User: The target is a bacterial acyl carrier protein: MEKQFYEILENILETKVDENTNLSMENCKNWTSLAHIDIIMSLEEEFEIKFNKEDLSLLKSQSALLEKIQTLKAEK

The starting antibody Fv, numbered sequentially along each chain, is: VH: EVQLQQSGAELVRAGSSVKMSCKASGYTFTKYYMNWVKQRPGQGLEWIGYIKTEDGKTKYNEKFKGKTTLTVDKSSSTAYMQLRSLTSEDSAVYFCARPLRPGSHQALAYWGQGTTLTVSS VL: DIQMTQTTSSLSASLGDRVTISCRASQDVRWGLNWYQQKPDGTVSLLIYYISNLLSGVPSRFSGSGSGTDYSLTISNLEQEDIATYFCQQVYYLPRTFGGGTKLEIK

The two are predicted to dock like this:
């Protein structure tokens, strides 16, 4: 799970992404609004989940996304 | 310059199979998925599926899953689509198309010229 | 499967007109709505992705809008080269699905 998560972000952001990078829309230049859409939709498809609208405002960082995916996968 | 060059028109008998090609140039072939789209005469577009060019994994529209096989040859930067058990319903133009950016949800920014398939009884 | 409906299959307009082409999704497709142009020779080109983002090199007279289930492509100041068929596409759900197309003609 974590390996696919980092690979998706690496491809879209075109920079190294691992457990040590702690990237976000605030600190990563390549994490533009368009890249964010790509990230959200790619993660939803890969992990077979749908983020609800109420959570989207909180899902702007690597750690927030990974934690939410883990929570949604555990609820299945 | 990104280019997708598709193989020439095909006239084949019903019940047979056909394999058409899409040769890519002007970009790193393995970085982008390759999509395939069907257009029957006078009709709209249908998404067939994509293939991950790096590892060969596929995602098919269920409508085409028993009909089609997508493959790639990384050494020649070429994607292939095979159609089996051909009927008149398969007569169409078939396009290959590459996404704008890496990602499965991406808009298809680059299209091949299309391969016309005619299936005769 | 998500149905994409373009109720107008054919549209005639004059040079210089403002034309709006509609597309309705059977459910909310969020950002995943694109527009394509197919010229009479069969050439397909991407115009707009993620509802309103104009692809580099596409004339600024093209614009996209919409949300939820209702989307539009607008062409301001219609030109001869805009003779084509226009397709919407959703990419939020699998399978990816296209609208039936709207053929635009100049009278």

Model: Every structure and outcome here is predicted, and none comes from a binding measurement.

User: What are heavy Arg101→Tyr and light Asn53→His likely to do to binding?

Model: Likely diminish it. Heavy Arg101, in CDR-H3, forms a salt bridge with target Asp38, whereas tyrosine only rests against it. Light position 53 touches target Leu34 either way, so the lost charge pair is the likelier cause.

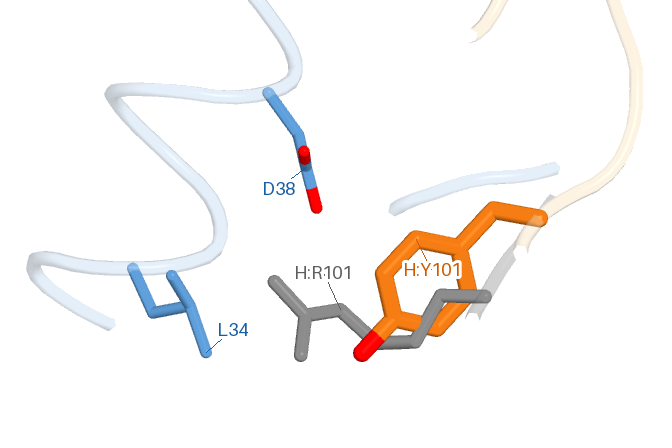
Heavy Arg101→Tyr near target Leu34 and Asp38, with the old side chain gray, the new one orange and target residues blue. These views use one predicted model apiece and draw its polar contacts as dashes; the text goes by what most predictions agree on, which may be fewer bonds.

User: Do heavy Ser104→Val and His105→Pro tend to improve or spoil binding?

Model: They tend to improve it in the predictions. Both old CDR-H3 residues hydrogen-bond to target Glu45. Valine instead packs against target Ile12 and Asp38, while proline just grazes Ser42 and Glu45. Light Tyr50 also gains contact with target Leu34 and Met41, and heavy Lys59 pairs with target Glu48. Added packing and a stiffer loop may outweigh the lost hydrogen bonds. This mutant becomes the parent.

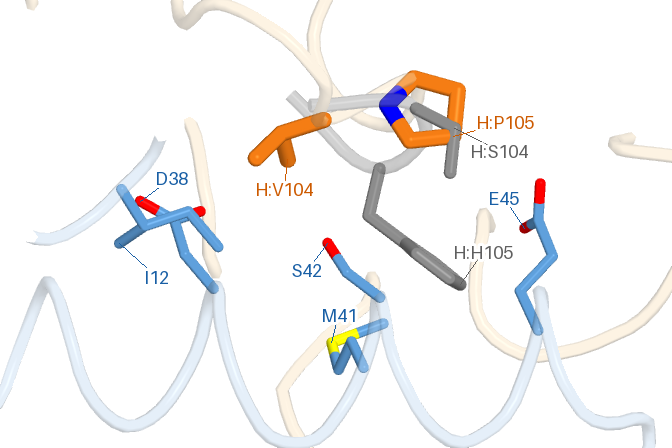
Heavy Ser104→Val and His105→Pro near target Ile12, Asp38, Ser42 and Glu45.

User: Would heavy Gln106→Leu and light Leu94→His make the binder better?

Model: Probably not; it looks unchanged. Heavy Leu106 lies against target Met41 just as glutamine does. Light His94, in CDR-L3, adds a hydrogen bond to target Glu45, but heavy Val104 loses touch with target Asp38. The parent stays.

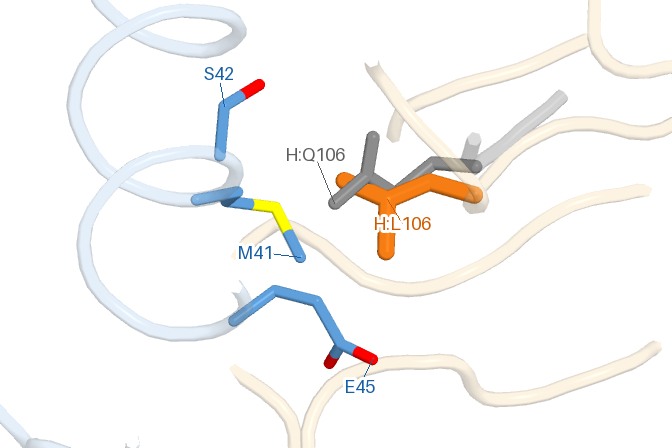
Heavy Gln106→Leu near target Met41, Ser42 and Glu45.

User: Give me a call on heavy Lys31→Arg with light Trp31→Tyr and Tyr92→Lys: keep, cut, or indifferent?

Model: Cut; predicted binding worsens. Light Trp31, in CDR-L1, covers target Ile37, Ile40 and Met41, while tyrosine reaches only Ile37. Light Lys92 keeps the backbone hydrogen bond to target Lys50 but brings two positive charges together. Heavy position 31 has no lasting contact either way. Repulsion, reduced packing or both could be responsible.

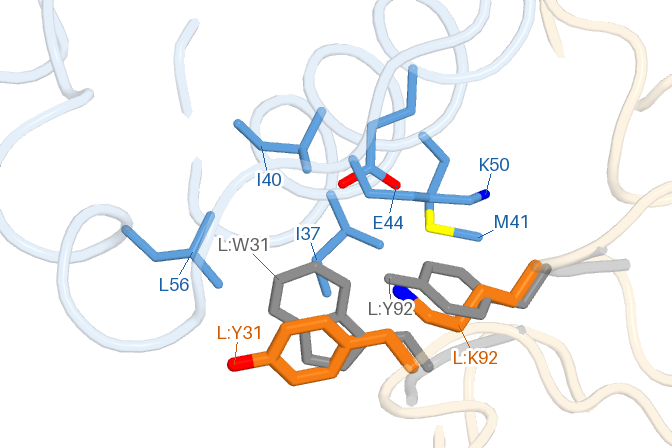
Light Tyr92→Lys and Trp31→Tyr near target Ile37, Ile40, Met41 and Lys50.

User: Will heavy Gln106→Phe and light Trp31→Tyr let the binder engage the target more strongly?

Model: Yes, more strongly, by prediction. Heavy Gln106 touches only target Met41, whereas the phenylalanine ring spans Met41, Ser42 and Glu45. Light Tyr92 gains a hydrogen bond to target Glu44, although salt bridges to target Glu44 and Glu46 disappear. Light Tyr31 again covers less than tryptophan, so I infer that the phenylalanine drives the gain. Both substitutions enter the parent.

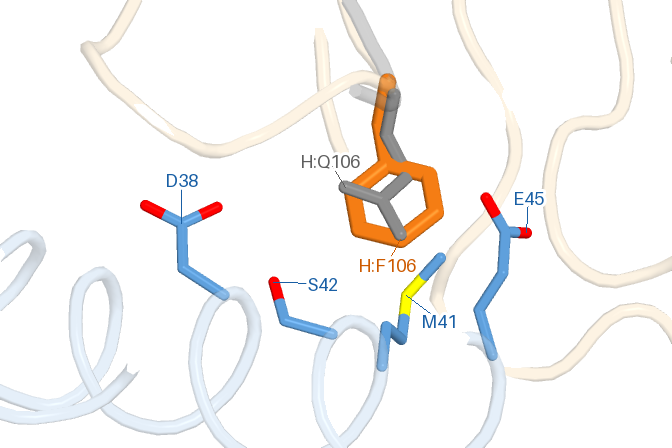
Heavy Gln106→Phe near target Met41, Ser42 and Glu45.

User: What are heavy Lys31→Arg and Lys57→Arg likely to do to binding?

Model: Likely nothing. Heavy position 57, in CDR-H2, pairs with target Glu46 using either positive side chain, and heavy position 31 still makes no steady contact. Neither is retained.

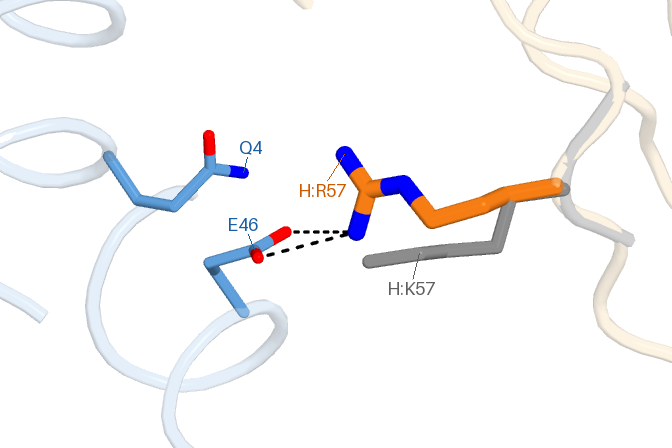
Heavy Lys57→Arg near target Gln4 and Glu46.

User: Do heavy Glu54→Ser and Lys57→Arg tend to help or hurt binding?

Model: They seem to do neither in the predictions. Arginine again preserves the salt bridge to target Glu46, and neither residue at heavy position 54 settles against the target. The parent is unchanged.

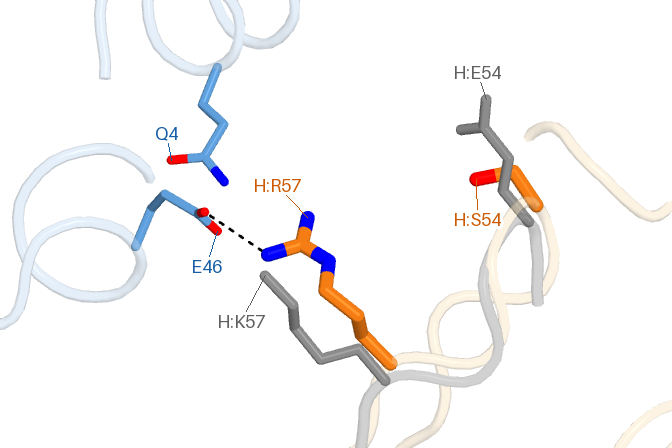
Heavy Lys57→Arg and Glu54→Ser near target Gln4 and Glu46.

User: Would light Tyr31→Phe and Tyr50→Asp make the binder better?

Model: Probably not; it looks far worse. Light Tyr50, in CDR-L2, packs against target Ile37, Asp38 and Met41 and hydrogen-bonds to Asp38. Aspartate gives all that up and sets a negative charge beside Asp38, while light Tyr49 loses target Leu34. Light Phe31 still meets target Ile37, which points to the aspartate as the main problem.

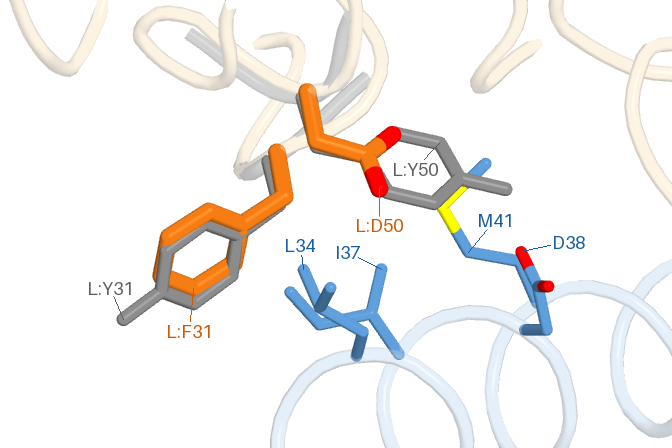
Light Tyr50→Asp and Tyr31→Phe near target Leu34, Ile37, Asp38 and Met41.

User: Heavy Phe106→Ser with light Tyr31→Leu: keep, cut, or indifferent?

Model: Cut; predicted binding drops sharply. Serine loses the ring's contacts with target Met41, Ser42 and Glu45, and light Tyr92 lets go of target Glu44. Light Leu31 still touches target Ile37, so the space left at heavy position 106 is the likelier cause.

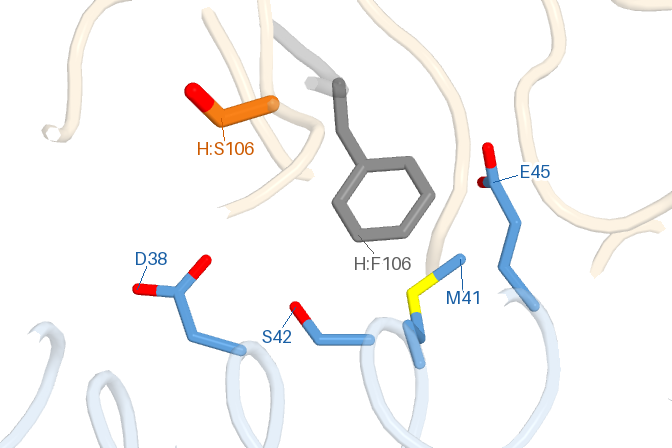
Heavy Phe106→Ser near target Met41, Ser42 and Glu45.

User: Will light Asp28→Gly and Tyr50→Gln give stronger engagement?

Model: No, it is predicted to be weaker. Glycine removes a CDR-L1 salt bridge to target Lys53. Light Gln50 keeps the hydrogen bond to target Asp38 and the contact with Ile37, and bonds to the Leu34 backbone, but it no longer reaches Met41. Retaining the Asp38 bond without repulsion may explain why this mutant suffers less than the aspartate one, though either substitution could cause the decline.

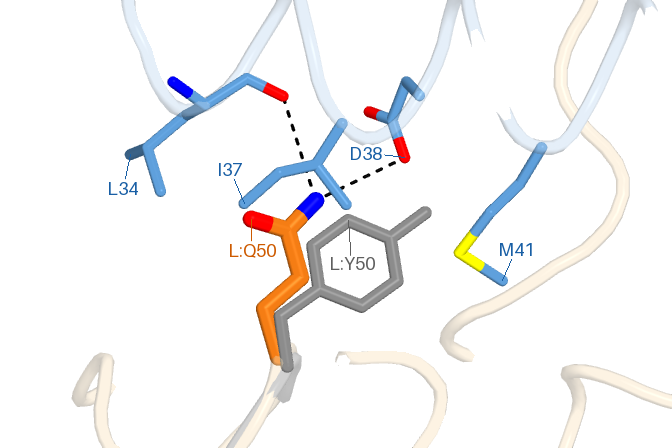
Light Tyr50→Gln near target Leu34, Ile37, Asp38 and Met41.

User: What's the likely effect of heavy Lys59→Tyr and light Tyr31→Trp on binding?

Model: Likely none. Heavy position 59, in CDR-H2, trades a salt bridge with target Glu48 for a hydrogen bond to Glu46. Tryptophan regains target Ile40 and Met41. The changes may cancel, or the larger ring may add little. The parent stands.

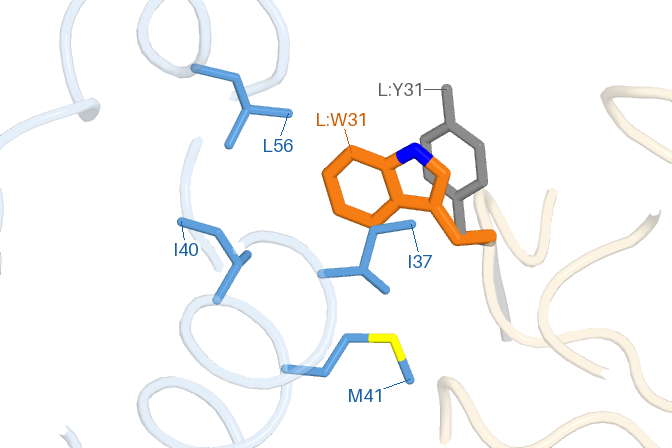
Light Tyr31→Trp near target Ile37, Ile40 and Met41.

User: Do light Gly32→Asp and Leu94→Gly tend to improve or spoil binding?

Model: They are predicted to spoil it badly. Light Gly32, in CDR-L1, only brushes target Met41; aspartate presses against it and brings a negative charge near target Glu44. Light Gly94 loses leucine's packing on target Glu45, and light Arg30 shifts away from target Phe51 and Lys53. Repulsion and lost packing may both contribute.

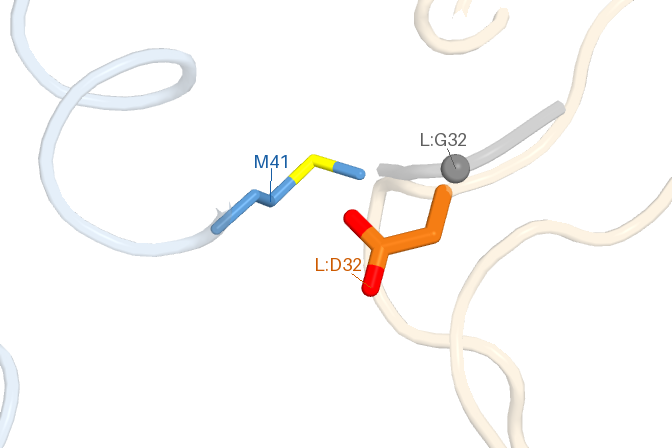
Light Gly32→Asp beside target Met41.

User: Would heavy Pro105→Arg and Phe106→Lys, with light Arg30→Lys, make a better binder?

Model: Probably not; it looks much worse. Heavy Arg105 and Lys106 form salt bridges with target Glu46 and Glu45, respectively, and the lysine still touches Met41. But the aromatic ring and rigid proline are gone, and light Lys30 lacks arginine's hydrogen bond to the target Phe51 backbone. The new charge pairs apparently cannot repay those losses.

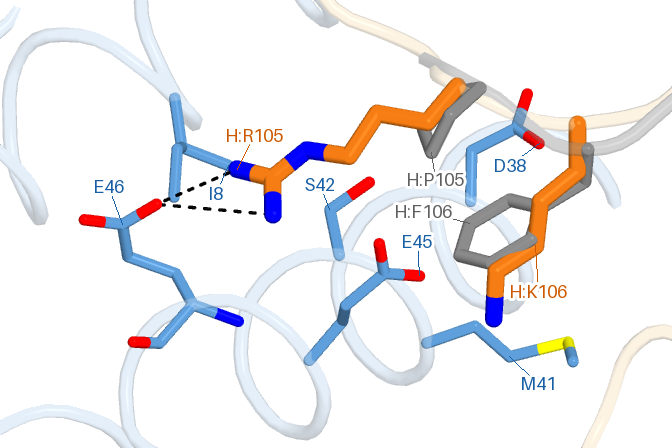
Heavy Phe106→Lys and Pro105→Arg near target Met41, Ser42, Glu45 and Glu46.

User: What's your call on light Tyr92→Gln and Tyr93→Glu?

Model: Indifferent; predicted binding is flat, so the parent stays. Both CDR-L3 tyrosines pack against target Lys50, and light Tyr92 also meets target Met41 and hydrogen-bonds to Glu44. Their replacements hardly reach the target, though light Arg30 regains a salt bridge with target Glu44. The contacts don't fully explain this tolerance.

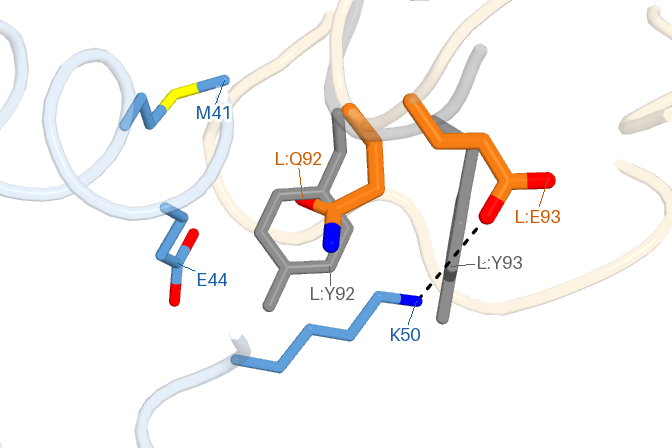
Light Tyr92→Gln and Tyr93→Glu near target Met41, Glu44 and Lys50.

User: Will heavy Tyr50→Ala and Gly103→Tyr, with light Asn53→Gln, let the binder engage more strongly?

Model: Yes, it is expected to. Heavy Gly103, in CDR-H3, only skims target Asn11 and Ser42, while tyrosine packs against Asn11. Heavy Ala50, in CDR-H2, gives up a hydrogen bond and packing with target Glu45, but heavy Lys59 now pairs with Glu45 and Glu46, perhaps using the freed space. Light Gln53 still touches target Leu34. No substitution can be credited alone, and all three are carried forward.

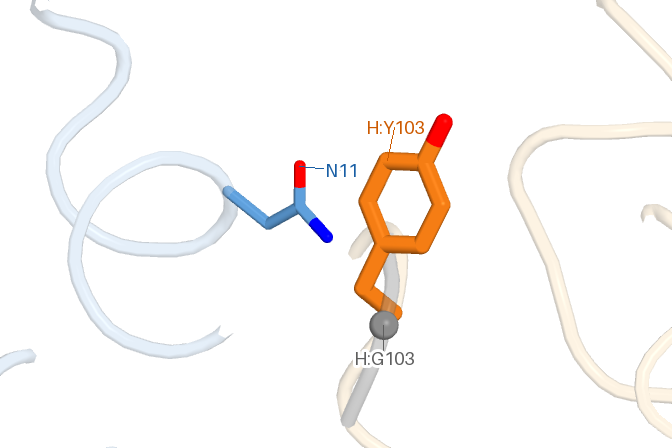
Heavy Gly103→Tyr beside target Asn11.

User: Which design is best overall, and what does this target want?

Model: That last mutant, predicted to bind far better than the start. It carries heavy Tyr50→Ala, Gly103→Tyr, Ser104→Val, His105→Pro and Gln106→Phe, plus light Trp31→Tyr and Asn53→Gln: VH: EVQLQQSGAELVRAGSSVKMSCKASGYTFTKYYMNWVKQRPGQGLEWIGAIKTEDGKTKYNEKFKGKTTLTVDKSSSTAYMQLRSLTSEDSAVYFCARPLRPYVPFALAYWGQGTTLTVSS VL: DIQMTQTTSSLSASLGDRVTISCRASQDVRYGLNWYQQKPDGTVSLLIYYISQLLSGVPSRFSGSGSGTDYSLTISNLEQEDIATYFCQQVYYLPRTFGGGTKLEIK

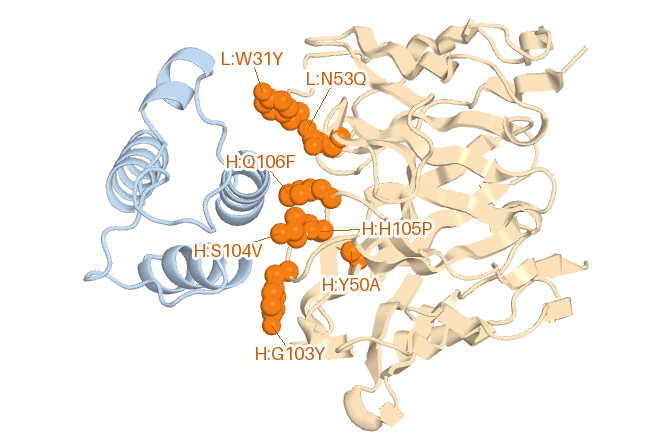
The final complex, with the target pale blue, the binder pale orange and side chains that differ from the start as orange spheres.

The predictions favor aromatic and nonpolar side chains over the target's helical face: heavy Phe106 on Met41 and Ser42, heavy Val104 beside proline and against Ile12, and heavy Tyr103 on Asn11. They also favor light Tyr50, which covers target Leu34, Ile37 and Met41 while hydrogen-bonding to Asp38. Light position 31 accepts tyrosine or tryptophan against target Ile37, and light position 94 leucine or histidine against target Glu45.

Around that core, the favored design matches charges: heavy Arg101 with target Asp38, heavy Lys59 and light Arg96 with target Glu45, and light Asp28 with target Lys53.

The predictions argue against acids at light positions 32 and 50, lysine at light position 92, and a small or charged residue at heavy position 106, even one that gains a salt bridge. Since these substitutions all come in combinations, the role of each remains an inference.